Sequence edits in a minibinder against an Enterococcus PemK/MazF toxin

The target was a type II toxin-antitoxin system PemK/MazF family toxin from Enterococcus.

Target sequence: MQIDKSYVSNRDYRKGEIFEVYFPDDGSFAKFSIKGNHPAVVIQDSSFPRKTVLVVPITGLLDKFGNEKDLIPTDIMLSQTESFLTKDSIMKCEQISVLSRNDLGKRLGMLSSELIFLLDIQLMSVLELQNTVDQIVESEIIKRYGESDEEQGDIA

Starting binder sequence: KKKKMKKLLRVYRRFSRVFRFIQRAVSGGSSDDEAQKLIDDEDDDDVKYIKKILLKFRNNKEFFFFFIVLLFIKFIDDVVKIINE

In silico complex, binder last:
Amino acid sequence: MQIDKSYVSNRDYRKGEIFEVYFPDDGSFAKFSIKGNHPAVVIQDSSFPRKTVLVVPITGLLDKFGNEKDLIPTDIMLSQTESFLTKDSIMKCEQISVLSRNDLGKRLGMLSSELIFLLDIQLMSVLELQNTVDQIVESEIIKRYGESDEEQGDIA
Amino acid sequence: KKKKMKKLLRVYRRFSRVFRFIQRAVSGGSSDDEAQKLIDDEDDDDVKYIKKILLKFRNNKEFFFFFIVLLFIKFIDDVVKIINE
């Protein structure tokens, strides 16, 4: 039950910040989804009052048997210094999750600008946004260079 | 006029094709066999060459960032030249 008045105004966050977060285990057969206490990267700024925040979870590179986990194309590997963690890790960009703003735990650090850029590339891939970006850019090119008053004058 | 429009669309579409490949290749999750299949498309020679470079260095985040910046600079240069014709 959320009744803490500080909820609305207490925590600022920026895109790229890493926090401790708890991801509940709902008992489903969803293998490979992140569960339990994990770091997570915030993927949006707190530029206006909102009650929720989108995050991407981070998990260790090694499984409980010491073997490297299989990576998928949208994963980003993070070194200890890149993530401010005690071990090499994987940012699971496809597992975008929503949290209450007040459920962000301890702040651990901030991704470099380079890593935020790569994260954005992978988020565009996860959300399949490239067709829309192409449409916007191509429409602007057509708008600026596709019709001249001189060219339309030839129609008469 | 429409000649500039056609050139700009061609330049952008080529840049967009390369950028989509970057999105697919950036992770370290692909085996060498899977990565090679990404090149087998009937791309033109310049695009194939760029894809081969990207795949060779796919596990180097600094290289990807640097190479993407160079591709963007080349794209901007091409656009400016067309606009100033």

All structures and binding changes were computed predictions, not laboratory measurements.

1. Q23K altered binder helix 1, where Gln23 contacted target Ile121 and Ser125 and hydrogen-bonded to Gln130. Of the two, the starting design was by far the better predicted binder and remained the running best. The mutant could not be placed reliably on the target, perhaps because a charged lysine could not replace a neutral amide beside nonpolar surface.

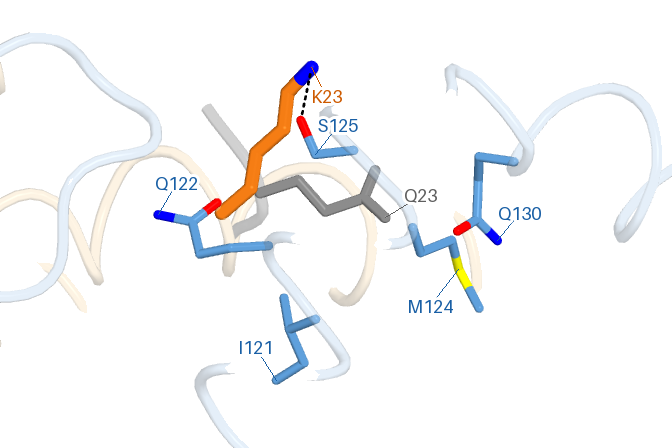
Q23K, with the old side chain in gray, the new in orange, and target Ile121, Gln122, Met124, Ser125 and Gln130 in blue. Throughout, dashed lines are the polar contacts of just the one model drawn; the text goes by what most predictions agree on, which may be fewer bonds.

2. F65I replaced a helix 4 phenylalanine that rested against target Glu114 and Phe117. The edit was predicted to help binding and was carried forward. Ile65 kept both contacts and added target Leu118, which binder Phe64 now also reached. The smaller, branched side chain probably fitted this largely hydrophobic patch more closely.

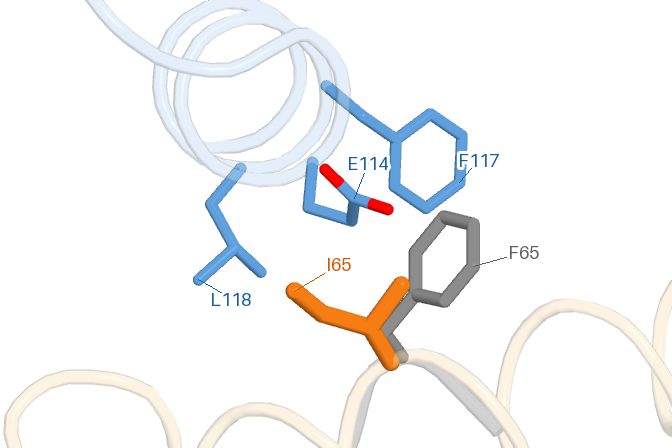
F65I beside target Glu114, Phe117 and Leu118.

3. K2R/Y12V changed two helix 1 residues. Lys2 grazed target Tyr145 and Glu147, while Tyr12 hydrogen-bonded to target Asp134 and lay against Asp134, Val137 and Glu138. Computationally, the mutant bound less favorably than the running best. Arg2 formed a salt bridge with target Glu147, and Val12 touched target Val137 and Ile141, but helix 4 lost some contacts. Removing the tyrosine hydrogen bond may have outweighed the new bridge, although neither edit was isolated.

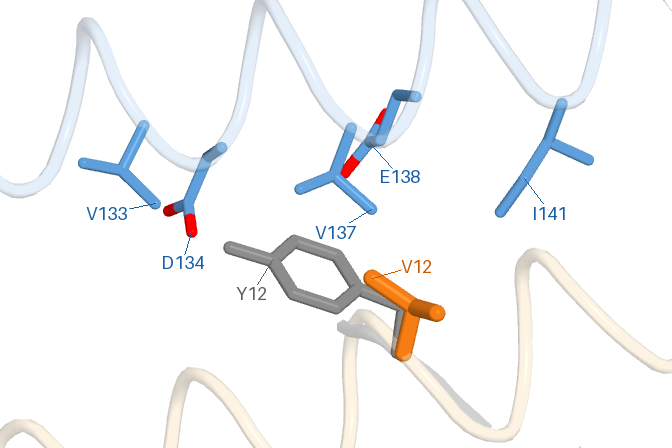
Y12V beside target Asp134, Val137, Glu138 and Ile141.

4. Y12R replaced only that tyrosine, the partner of target Asp134, Val137 and Glu138. The prediction flagged a large affinity loss. No dependable complex emerged. Both substitutions at this position were consistent with a need for tyrosine's ring and hydroxyl, which a positive charge apparently could not replace despite the nearby acids.

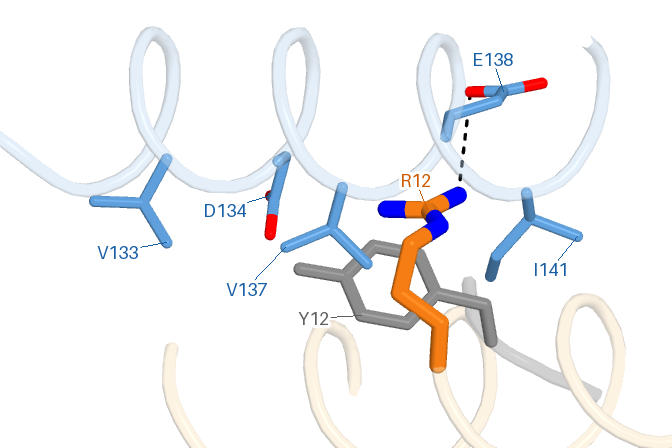
Y12R beside target Asp134, Val137, Glu138 and Ile141.

5. I65M/F72Y altered helix 4, where Ile65 met target Glu114, Phe117 and Leu118, and Phe72 had no stable partner. With these edits, the binder was expected to bind more loosely than the running best. Met65 lost target Phe117, Tyr72 stayed unengaged, and binder Phe19, Ile22 and Phe64 lost hydrophobic contacts, despite gains at Lys2 and Ser27. Flexible methionine may have seated the helix less well, but an effect of Tyr72 could not be excluded.

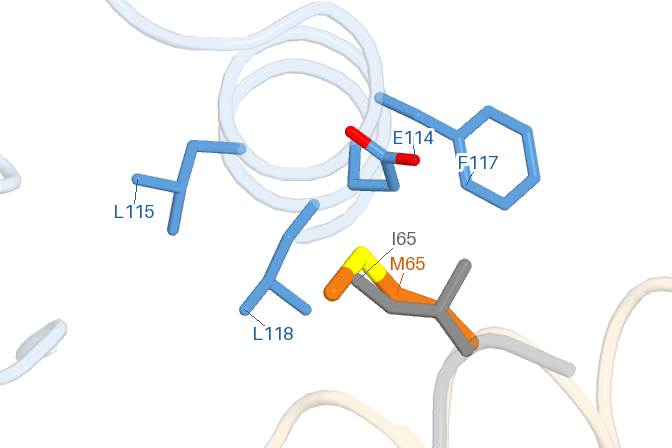
I65M beside target Glu114, Leu115, Phe117 and Leu118.

6. L9H/V26N changed helix 1 at Leu9, which touched target Glu138 and Ile141, and Val26, which touched target Ile76 and Gln122. Between this mutant and the running best, the prediction strongly favored the running best. The mutant had no reliable binding orientation. Polar groups probably suited these partly hydrophobic sites poorly, though this comparison could not separate the edits.

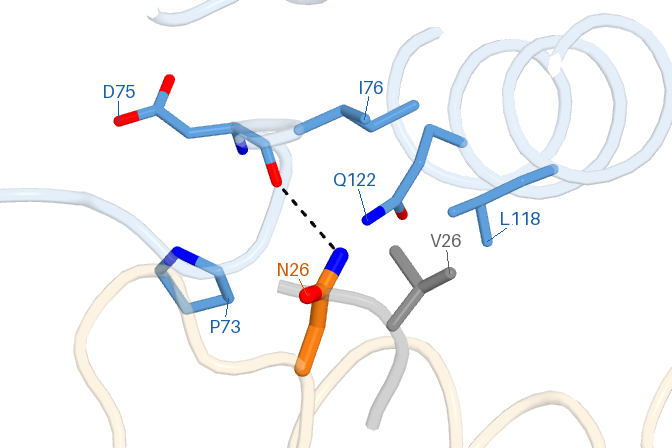
V26N beside target Ile76, Leu118 and Gln122.

7. S30V/D41E changed a loop serine and a helix 2 aspartate, neither in steady contact with the target. The pair was predicted to help binding, and the mutant became the running best. Val30 settled against target Pro73, while Glu41 remained unengaged. Binder Ser27 and Gly28 gained hydrogen bonds to the target backbone at Pro73 and Asp75, respectively, and binder Lys61 lost its bond to target Met77. Better loop anchoring was a plausible cause, although S30V was not tested alone.

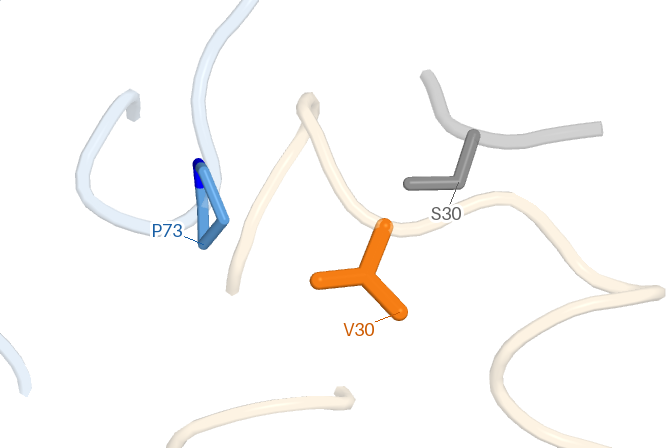
S30V beside target Pro73.

8. K2A/L9E replaced Lys2, which brushed target Tyr145, and Leu9, which lay against target Glu138 and Ile141. Computationally, the mutant bound far less favorably than the running best. Its placement was too uncertain to assign contacts. Glu9 would have traded hydrophobic contact for a negative charge beside target Glu138, a likely penalty, though K2A may have contributed.

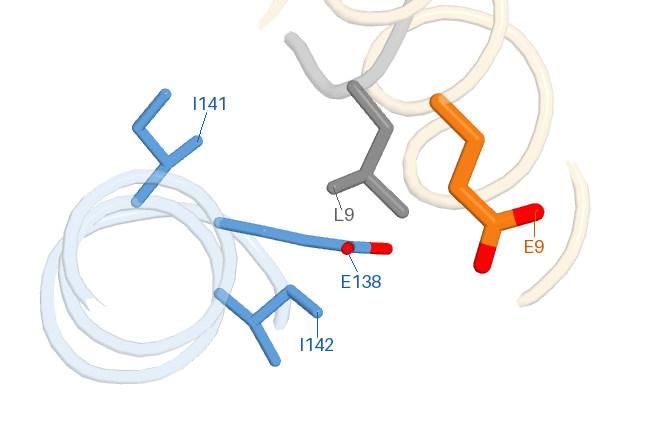
L9E beside target Glu138, Ile141 and Ile142.

9. K1S changed the binder's N-terminal lysine, which leaned on target Tyr145. The prediction indicated essentially unchanged affinity, and the edit was not kept. Ser1 formed a backbone-to-backbone hydrogen bond with the same tyrosine, suggesting that the lysine side chain was dispensable.

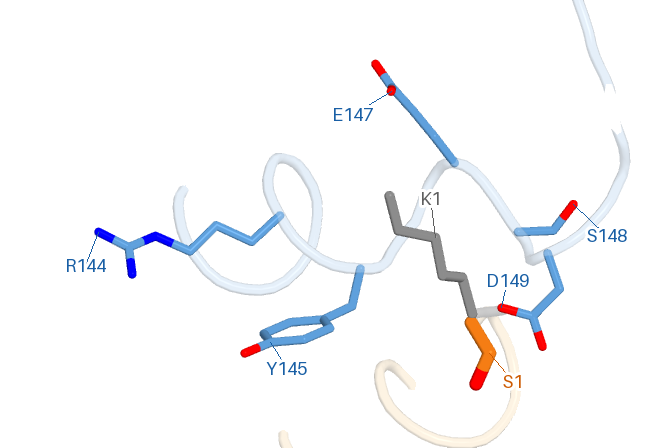
K1S beside target Arg144, Tyr145 and Glu147.

10. L8V/R13Y altered helix 1, where Leu8 contacted target Ile141 and Tyr145, and Arg13 formed a salt bridge with target Glu138. With both edits in place, the binder was expected to bind much more loosely than the running best. Val8 reached only target Ile141, and Tyr13 replaced the bridge with a hydrogen bond. Binder Lys4, Tyr12 and Ile22 lost contacts, Ser27 and Lys61 gained some, and Glu62 approached the like-charged target Glu82. Reduced packing and lost charge pairing may both have mattered.

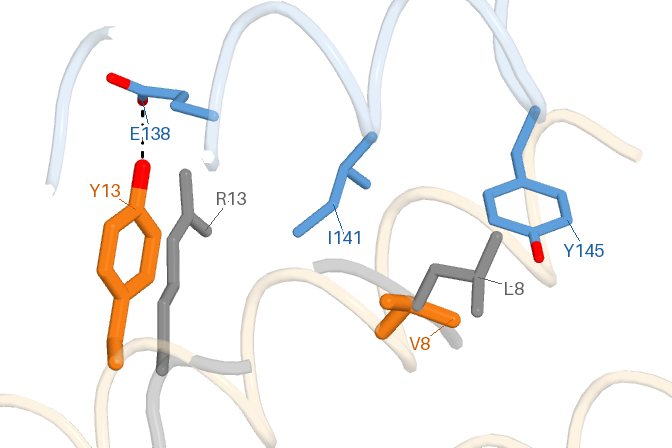
L8V/R13Y beside target Glu138, Ile141 and Tyr145.

11. K6M replaced a helix 1 lysine with no persistent target contact. Neither the mutant nor the running best was the clearly better predicted binder, and the edit was dropped. Met6 likewise found no partner, which probably explained the tolerance, although binder Phe19 lost contact with target Gln130.

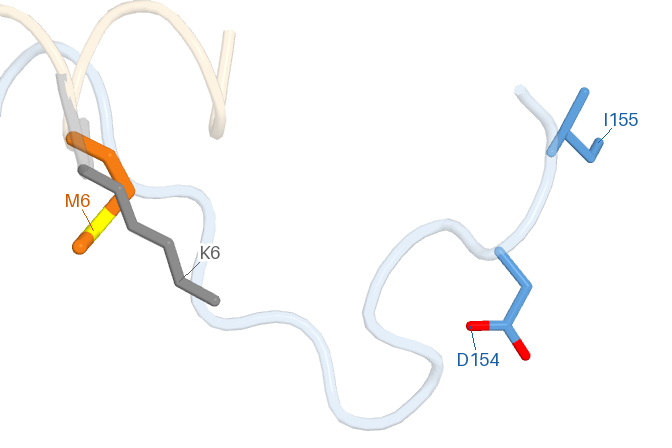
K6M with target Asp154 and Ile155.

12. L9H alone replaced the leucine facing target Glu138 and Ile141. The edit was predicted to hurt binding severely. No trustworthy bound arrangement was obtained. L9H was thus disruptive without V26N, whose own effect remained unknown. Both the histidine and glutamate results suggested that this site needed a nonpolar side chain.

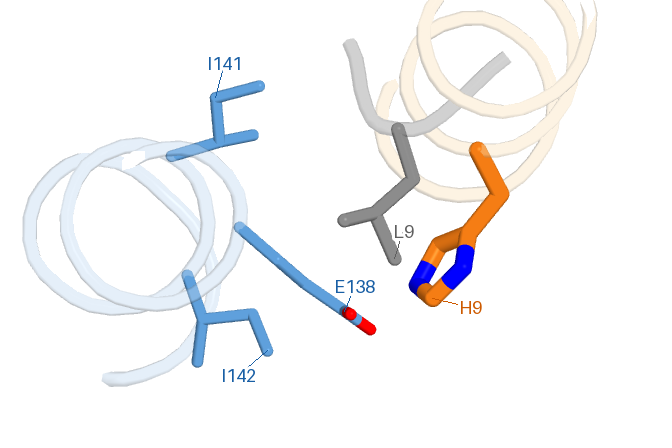
L9H beside target Glu138, Ile141 and Ile142.

13. K61E reversed the charge of a helix 4 lysine that formed a salt bridge with target Glu82 and contacted Leu115 and Leu118. Computationally, the mutant bound much less favorably than the running best. Glu61 lost those interactions and sat near target Glu82, while binder Phe64 and Ile65 lost target Leu118 and Phe117, respectively. Repulsion between the acids probably disturbed the neighboring packing.

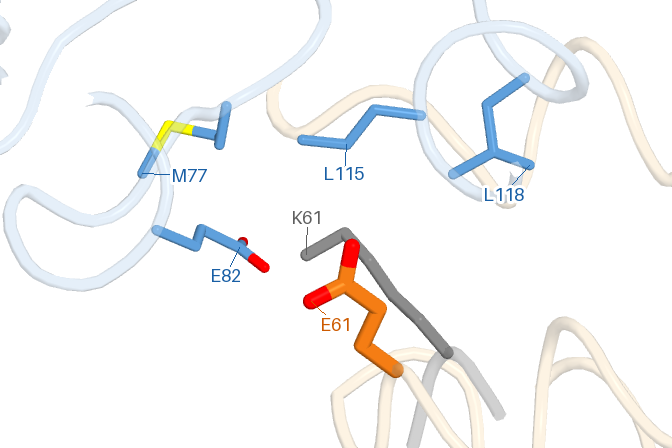
K61E beside target Met77, Glu82, Leu115 and Leu118.

14. V26I/G28P changed the end of helix 1 and the following loop. Val26 touched target Ile76 and Leu118, and Gly28 shared a backbone hydrogen bond with target Asp75. The prediction flagged an affinity gain, and both edits were kept. Ile26 additionally reached target Ile121, while Pro28 exchanged the hydrogen bond for contacts with target Leu71, Ile76 and Met77. Binder Arg24 gained a hydrogen bond to target Gln122, and binder Lys61 regained its bond to target Met77. Fuller hydrophobic coverage and a stiffer loop were plausible causes, but neither edit could be credited alone.

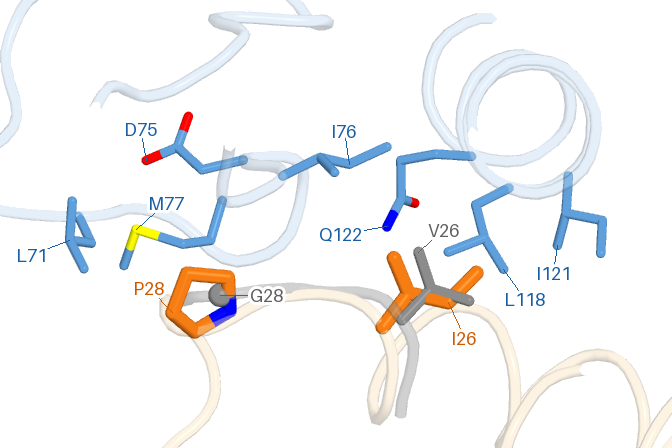
V26I/G28P beside target Leu71, Asp75, Ile76, Met77, Leu118 and Ile121.

15. K61R replaced the lysine that paired with target Glu82, bonded to the Met77 backbone and touched Leu115. With arginine there, the binder was expected to bind about as before, and the running best was retained. Arg61 preserved these interactions and added target Leu118. Binder Phe72 reached target Phe117, whereas binder Phe64 and Ile65 lost contacts. Together with K61E, this suggested that positive charge mattered more than which basic residue supplied it.

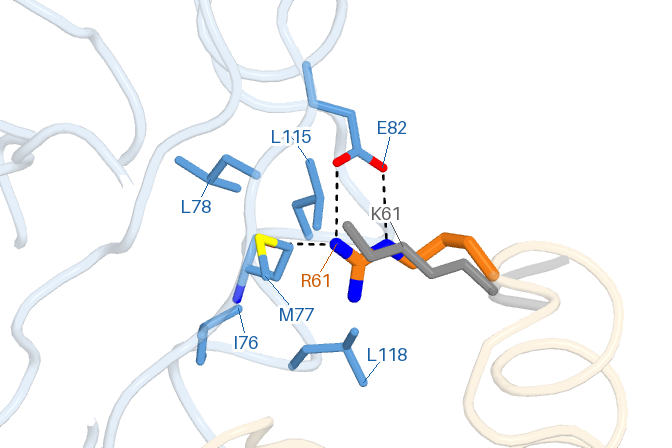
K61R beside target Met77, Glu82, Leu115 and Leu118.

The best design overall carried V26I/G28P/S30V/D41E/F65I. It had a confidently modelled interface and was predicted to bind far better than the starting design.

Final binder sequence: KKKKMKKLLRVYRRFSRVFRFIQRAISPGVSDDEAQKLIDEEDDDDVKYIKKILLKFRNNKEFFIFFIVLLFIKFIDDVVKIINE

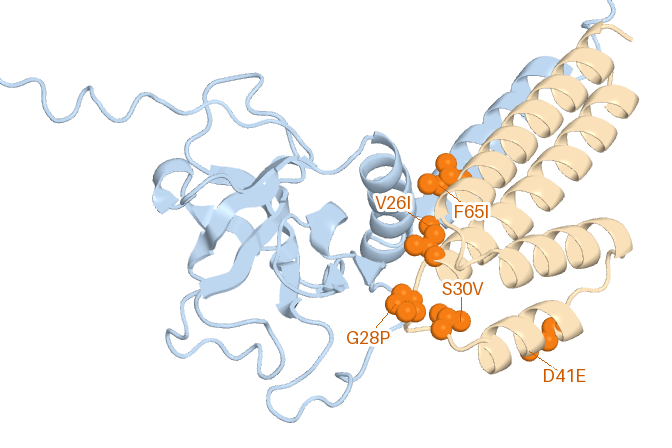
The final complex, with the target in pale blue, the binder in pale orange and side chains that differ from the start as orange spheres.

The predictions favored a binder whose helix 1 combined hydrophobic packing with matched polar groups. Binder Met5, Leu8 and Leu9 covered the target surface around Ile141, Ile142 and Tyr145. Binder Tyr12, Arg13, Ser16 and Arg20 engaged the acidic target residues Asp134 and Glu138, and neutral binder Gln23 sat against target Ile121 and Ser125. Nonpolar Ile26, Pro28 and Val30, each introduced within a pair of edits, extended the interface across the target stretch from Leu71 to Met77. On helix 4, the predictions favored isoleucine at position 65, against target Phe117 and Leu118, and lysine or arginine at 61, opposite target Glu82. Binder positions 1 and 6 tolerated the edits tried. The predictions disfavored polar residues at 9, replacement of Tyr12, lysine at 23, an acid at 61, and shortening Leu8 while removing the charge of Arg13.